Interviewer: What surface does the binder cover on this target, a hydroxylase from Chloroflexota?

Designer: A helical patch where tryptophans and methionines lie among glutamates. Every structure and outcome here is a computed view of that interface, not a laboratory measurement.

Interviewer: The target sequence is: MTNERSLDEKLLEEGADWIAEMVSEELGGFIPSELCDLVMQAELKIRTETGDLLMDHDSMAERIMEIFIADPEVPTQDGAVSAFIVREILHWEDEFRSMAGHPRRVRG

The starting binder, a nanobody numbered sequentially along its chain, is: EVQLVESGGGLVQPGRSLTLSCAASGFTISDYNMGWYRQAPGKQRELVAAISRRFPFYADSVKGRFTISRDNAKNSIYLQMNSLRPEDTALYYCAAKPEGSPDFYWGQGTQVTVSS

Backbone model:
Amino acid sequence: MTNERSLDEKLLEEGADWIAEMVSEELGGFIPSELCDLVMQAELKIRTETGDLLMDHDSMAERIMEIFIADPEVPTQDGAVSAFIVREILHWEDEFRSMAGHPRRVRG
Amino acid sequence: EVQLVESGGGLVQPGRSLTLSCAASGFTISDYNMGWYRQAPGKQRELVAAISRRFPFYADSVKGRFTISRDNAKNSIYLQMNSLRPEDTALYYCAAKPEGSPDFYWGQGTQVTVSS
Repeated sequence: MTNERSLDEKLLEEGADWIAEMVSEELGGFIPSELCDLVMQAELKIRTETGDLLMDHDSMAERIMEIFIADPEVPTQDGAVSAFIVREILHWEDEFRSMAGHPRRVRG
Repeated sequence: EVQLVESGGGLVQPGRSLTLSCAASGFTISDYNMGWYRQAPGKQRELVAAISRRFPFYADSVKGRFTISRDNAKNSIYLQMNSLRPEDTALYYCAAKPEGSPDFYWGQGTQVTVSS
């Protein structure tokens, strides 16, 4: 029996709303779960393409922002989506993974 | 000394309800990610529900039936378990994880048995 989706894809589906709520609370504003989905999907793509499973959050946020800046559907220019917000989403994703029993190590 | 003490487990018939409680001592839960986990015989321990600050998460198998809550004034978390099924039979653990730390504090567990 093949797994229809990877563990990371299942974690994305289960955790995105929770991650969005935690980041929204932390920042005192509204962060939609769709943005968290986009960040985590981009993160998965970057880790897969580079083979760097330990990439630190700052480097990951920079690479994700490069993808988002090139995408006209993502509102990066007015500050609604920024490297700081992406970094916070990555932090809470790792908190979620730890709570779910699937922690990920990243370079500090 | 840090302790987590679960209570409220027992033997119940399918379709009934139980409320589990977890009282924390030696630390203040407000700064912790708190969770309920369960382990059935021969299976791995699994996350059932978690609560960080005020925001809950639920495993798909219990969504809509279980409710986690946090009472910072009583330094406790709770798990309301409704519409219990035989597959919910397990030893239920309370756990606390500081944000940014890999370490968990665990309770000793309380047994829930759902049997007709």

Is binding increased, decreased or unchanged by R to S at position 54, in CDR2?

Designer: Predicted to be about unchanged. The arginine has no steady partner, and serine's new hydrogen bond to the target's E25 brings no clear benefit. Only improvements carry forward, so R54 stays.

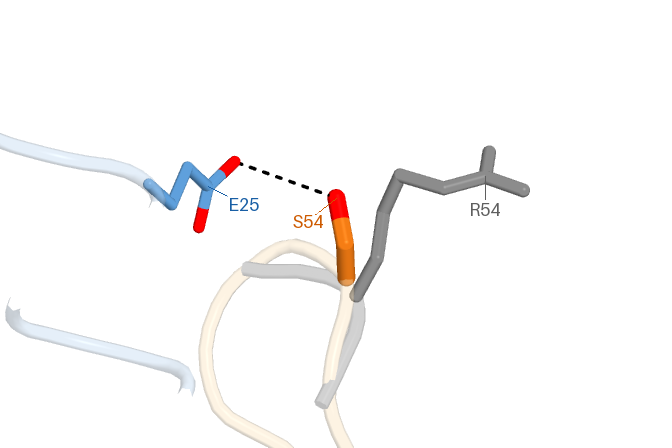
R to S at position 54, with the old side chain gray, the new one orange and the target's E25 blue. The close-ups each come from a single predicted structure, whose polar contacts are dashed; the description keeps to bonds found in a majority of the models.

Interviewer: Does R to N at position 53, also in CDR2, weaken or strengthen binding?

Designer: Neither; predicted binding is steady. Arginine rests against the target's M22 and forms a salt bridge with E26, whereas asparagine only grazes M22 and E25. The binder's F55 also loses M22, while its E99 gains a hydrogen bond to the target's H91, which may compensate.

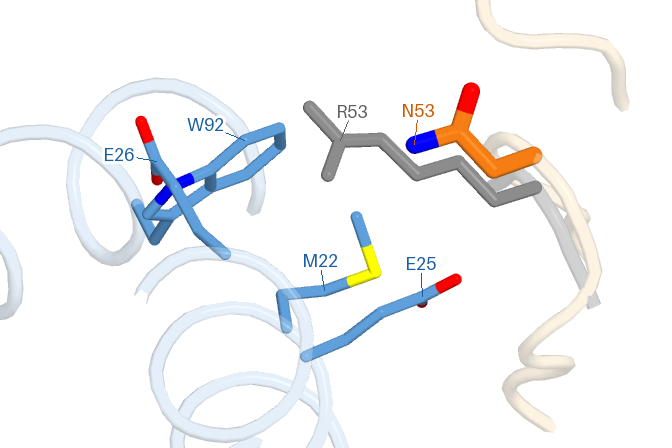
R to N at position 53, with the target's M22, E25, E26 and W92.

Interviewer: Good or bad for binding: F to Y at position 104, in CDR3?

Designer: Bad, by the prediction. Phenylalanine lies against the target's M99, and with tyrosine the binder cannot be placed reliably. The added hydroxyl may be unwelcome beside a nonpolar side chain.

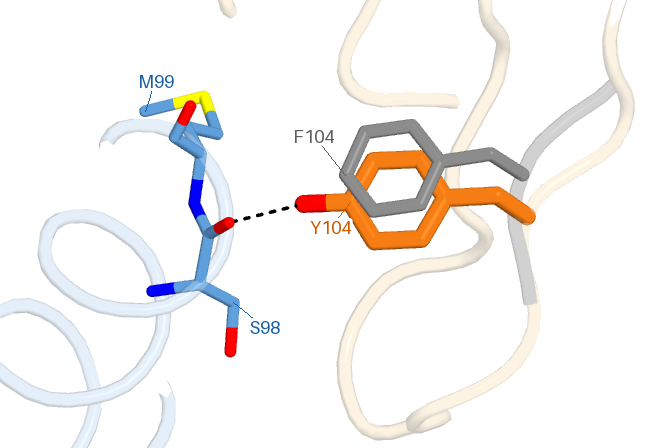
F to Y at position 104, with the target's S98 and M99.

Interviewer: Does R to V at position 53 raise, lower or preserve binding?

Designer: It lowers predicted binding. Arginine reaches the target's M22 and E26, but valine's contacts are uncertain. Since asparagine gives up the salt bridge harmlessly, I suspect valine's branched, nonpolar side chain suits this loop poorly.

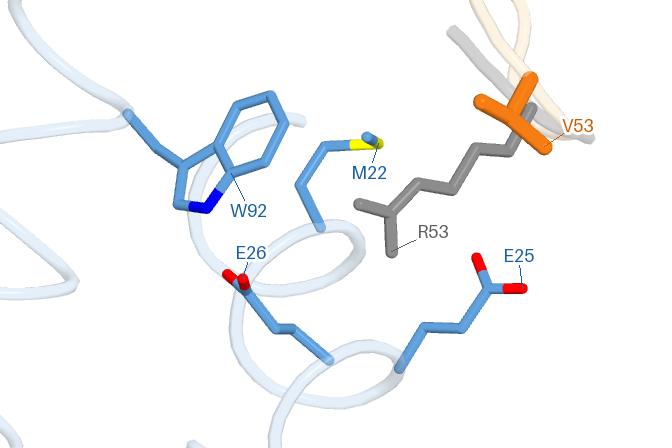
R to V at position 53, with the target's M22, E25, E26 and W92.

Interviewer: Relative to the best design so far, still the starting one, would G to H at position 35 raise or lower binding?

Designer: Lower it, the prediction says. This CDR1 glycine just brushes the target's M99, and the histidine variant has no dependable fit. A ring may crowd the space that the methionine occupies.

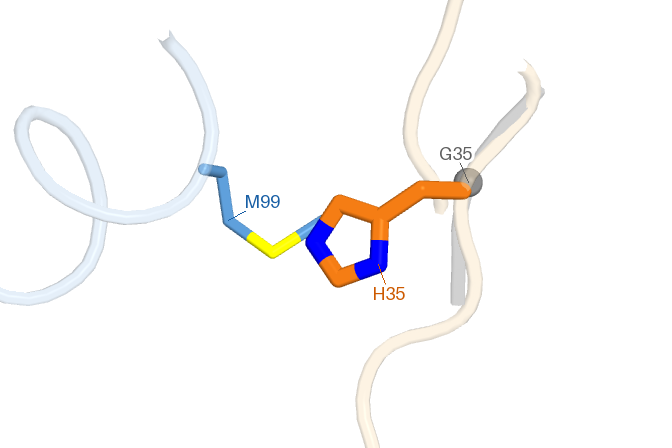
G to H at position 35, laid onto the earlier design's pose, with the target's M99.

Interviewer: With N to I at position 33, in CDR1, should we expect the binder to improve?

Designer: Yes, improvement is expected, and I33 carries forward. Asparagine hydrogen-bonds to the target's E95 and touches M99; isoleucine keeps only M99. The binder's A50 and F57 now meet that methionine too, while its K97 lets go of it and its S52 leaves the target's W18. A more hydrophobic enclosure for M99 seems to outweigh the lost hydrogen bond.

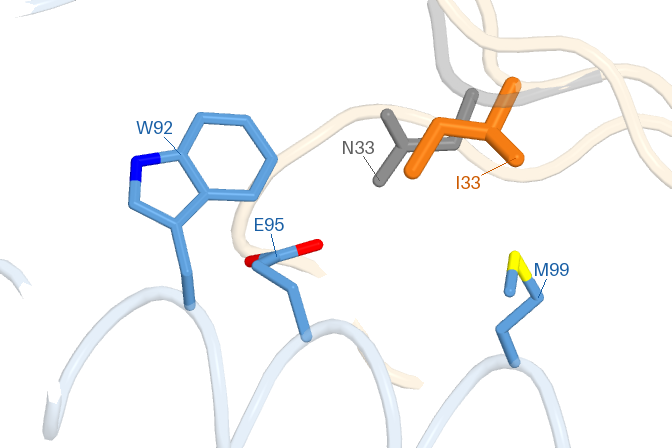
N to I at position 33, with the target's W92, E95 and M99.

Interviewer: How would you classify the effect of K to T at position 97, in CDR3?

Designer: Predicted binding is greatly decreased. Lysine forms a salt bridge with the target's E95 and leans on S98. The threonine variant has no trustworthy placement, but a short, neutral side chain could not supply that bridge.

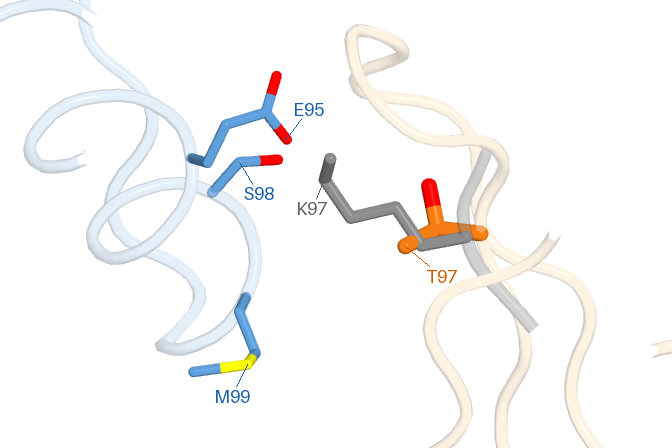
K to T at position 97, with the target's E95, S98 and M99.

Interviewer: Does K to S at position 97 weaken or strengthen binding?

Designer: It sharply weakens modelled binding. Again, no reliable arrangement replaces lysine's hold on the target's E95 and S98. Serine is unbranched, so the shared problem is probably lost charge and reach.

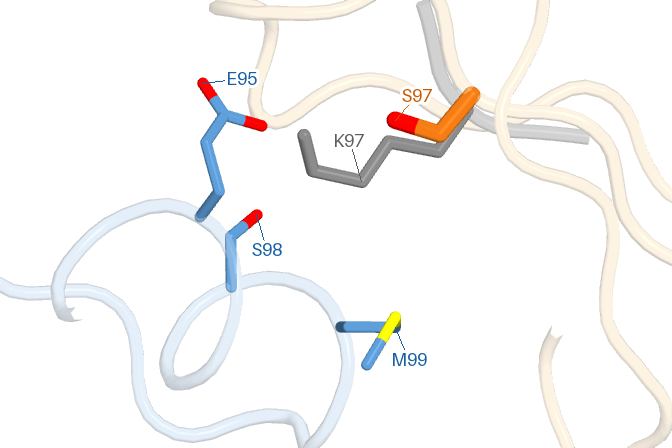
K to S at position 97, with the target's E95, S98 and M99.

Interviewer: Is S to Y at position 52, in CDR2, good or bad for binding?

Designer: Good, as computed, so Y52 joins I33. Serine touches only the target's M22, while tyrosine spans M22 and W92. Covering both with a ring apparently outweighs two side effects: the binder's R53 loses M22, and its E99 approaches the target's similarly charged E95.

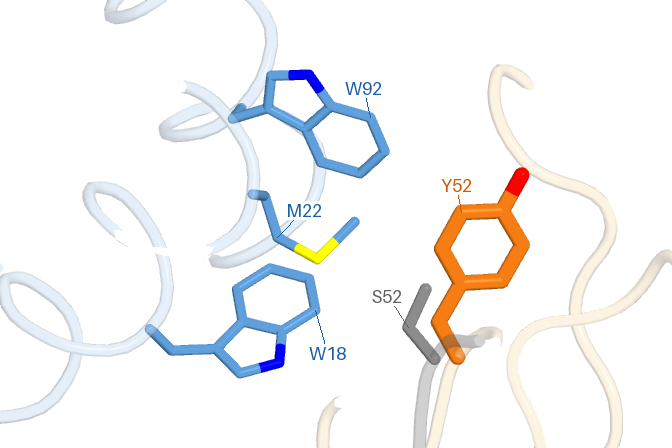
S to Y at position 52, with the target's W18, M22 and W92.

Interviewer: Does Y to E at position 52 raise, lower or preserve binding?

Designer: It lowers predicted binding. Glutamate still touches the target's M22 and W92, and the binder's R53 regains M22, so the contacts alone don't explain it. A carboxylate is probably costly against nonpolar residues on an already acidic surface.

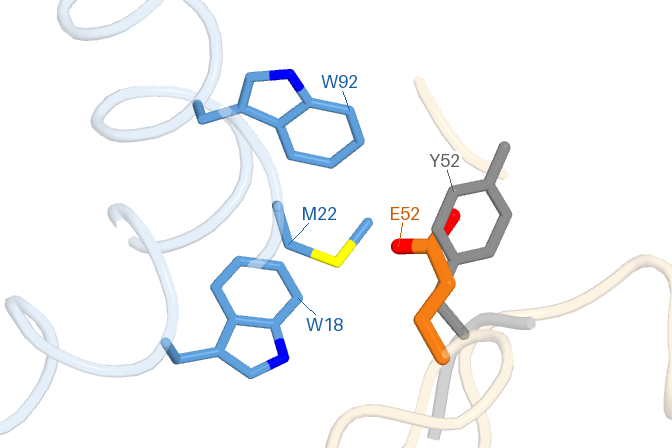
Y to E at position 52, with the target's W18, M22 and W92.

Interviewer: On the best design so far, with I33 and Y52, would R to S at position 54 raise or lower binding?

Designer: Neither; it is expected to stay about level. In this trial arginine does have a salt bridge with the target's E25, and serine has no lasting contact, so that bridge seems to add little.

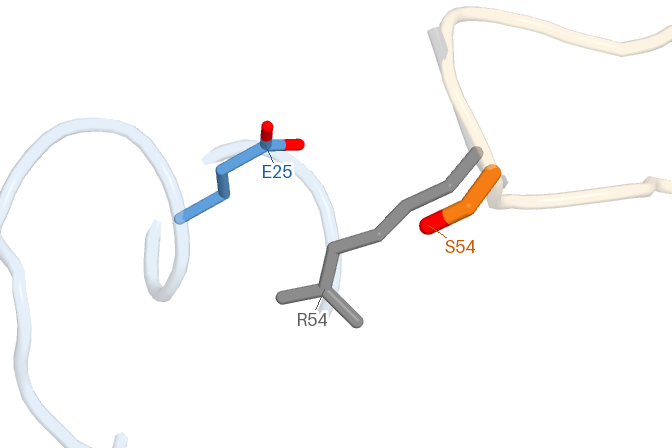
R to S at position 54, with the target's E25.

Interviewer: Should we expect improvement from R to K at position 53?

Designer: No, expect no meaningful change. Lysine keeps the positive charge and the salt bridge to the target's E26. The binder's K97 slips off the target's S98 at no evident cost.

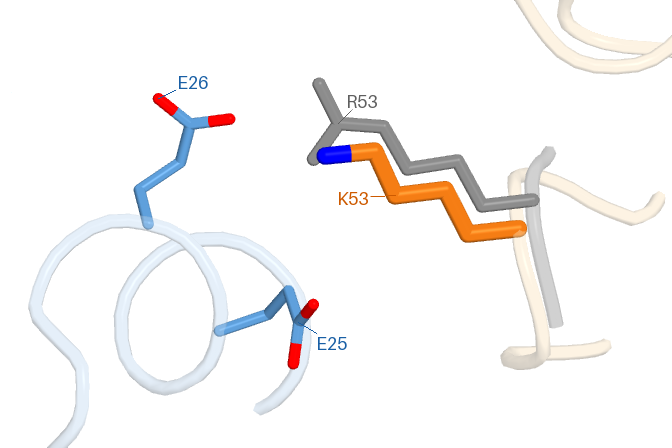
R to K at position 53, with the target's E25 and E26.

Interviewer: Is binding increased, decreased or unchanged by F to W at position 57, in CDR2?

Designer: Essentially unchanged in the prediction. Phenylalanine nestles against the target's E14, W18, F96 and M99. Tryptophan keeps W18 and F96 and hydrogen-bonds to the E14 backbone, but loses M99, while the binder's L47 loses the target's A100. The gains and losses may cancel.

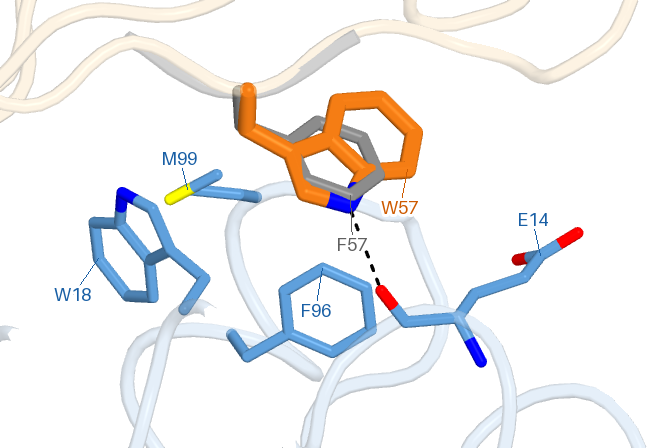
F to W at position 57, with the target's E14, W18, F96 and M99.

Interviewer: Does F to N at position 57 weaken or strengthen binding?

Designer: It weakens predicted binding by a large margin. Asparagine also bonds to the target's E14 backbone and still touches W18 and M99, but loses F96. That hydrogen bond apparently cannot replace a broad aromatic face.

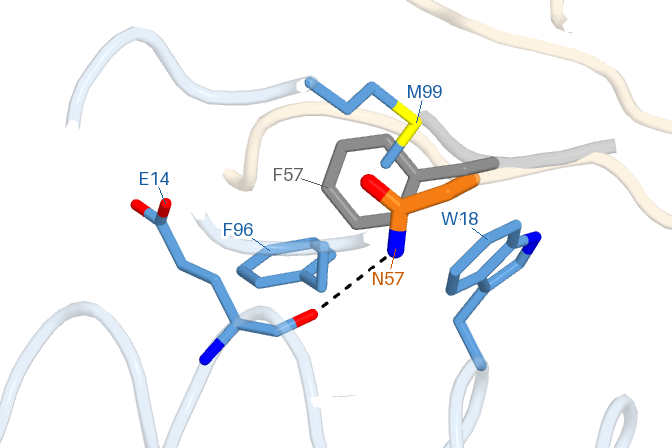
F to N at position 57, with the target's E14, W18, F96 and M99.

Interviewer: Good or bad: Y to F at position 52?

Designer: Neither, as modelled, so Y52 stays. Both rings cover the target's M22 and W92, suggesting that the hydroxyl is dispensable.

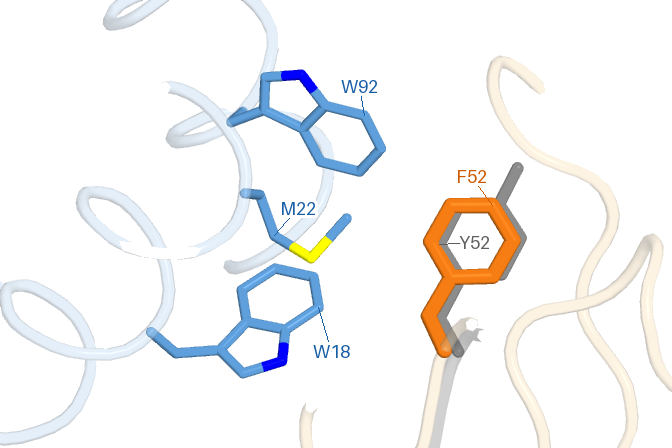
Y to F at position 52, with the target's W18, M22 and W92.

Interviewer: Does F to Y at position 57 raise, lower or preserve binding?

Designer: It preserves predicted binding. Tyrosine gives up the target's E14 but retains W18, F96 and M99. All three aromatics reach both W18 and F96, which may be what this position needs.

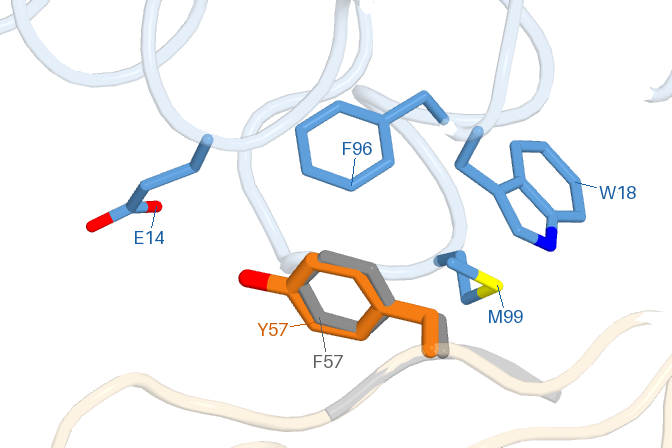
F to Y at position 57, with the target's E14, W18, F96 and M99.

Interviewer: Would F to A at position 55, in CDR2, be expected to raise or lower binding?

Designer: Raise it, by the prediction, and A55 carries forward. Phenylalanine lies across the target's E21, M22 and E25. Alanine keeps E21 and M22, drops E25, and makes a backbone hydrogen bond to W18. Removing a bulky ring from between glutamates may let the loop sit better.

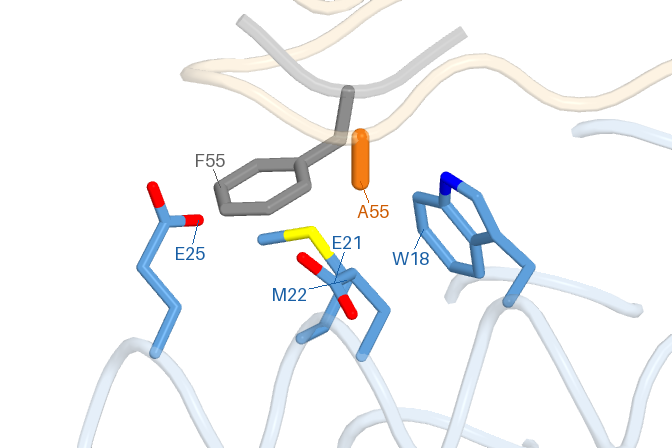
F to A at position 55, with the target's W18, E21, M22 and E25.

Interviewer: With R to L at position 54, should we expect the binder to improve?

Designer: No, expect much the same. Leucine trades the salt bridge with the target's E25 for simple contact with it. As with serine, the charge appears optional, and R54 stays.

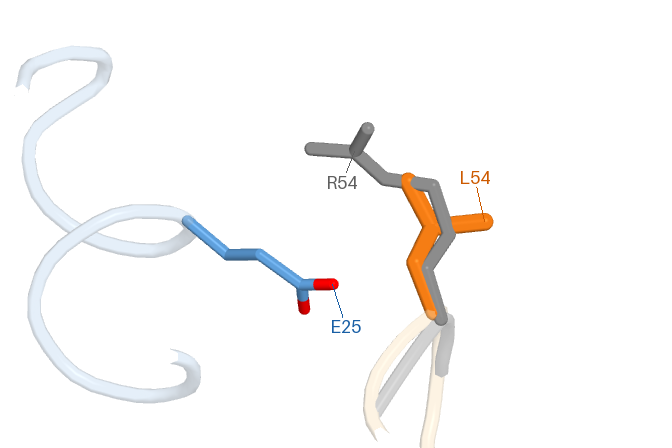
R to L at position 54, with the target's E25.

Interviewer: Which design is best overall?

Designer: The one combining N to I at position 33, S to Y at position 52 and F to A at position 55. Its predicted binding is far better than the start's, and its interface is modelled with confidence.

Its sequence is: EVQLVESGGGLVQPGRSLTLSCAASGFTISDYIMGWYRQAPGKQRELVAAIYRRAPFYADSVKGRFTISRDNAKNSIYLQMNSLRPEDTALYYCAAKPEGSPDFYWGQGTQVTVSS

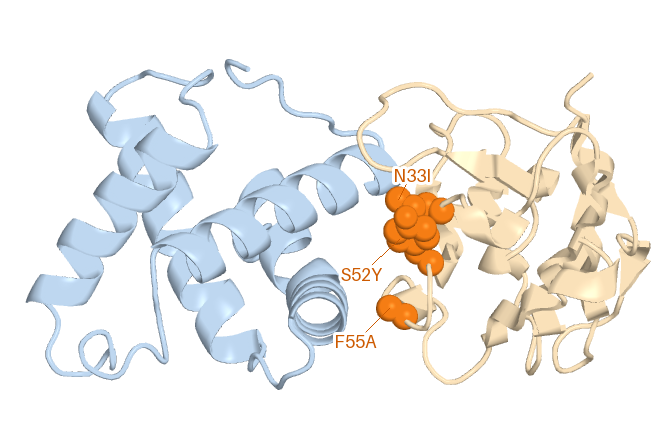
The whole final complex, with the target pale blue, the binder pale orange and the side chains that differ from the start as orange spheres.

Interviewer: What does this target want from a binder?

Designer: The predictions favor hydrophobic cover for its methionines and aromatics. The binder's I33, L47, A50 and F57 surround the target's M99, whose backbone takes a hydrogen bond from the binder's Y37. They favor a ring at position 52, over the target's M22 and W92, and another at 57, against W18 and F96. They also favor a small alanine at 55, and lysine at 97 to pair with the target's E95.

Other charges seem to matter less: binder position 54 tolerates serine or leucine, and 53 tolerates lysine or asparagine. The predictions argue against valine at 53, histidine at 35, glutamate at 52 and tyrosine at 104, and most strongly against asparagine at 57 or a short, neutral side chain at 97.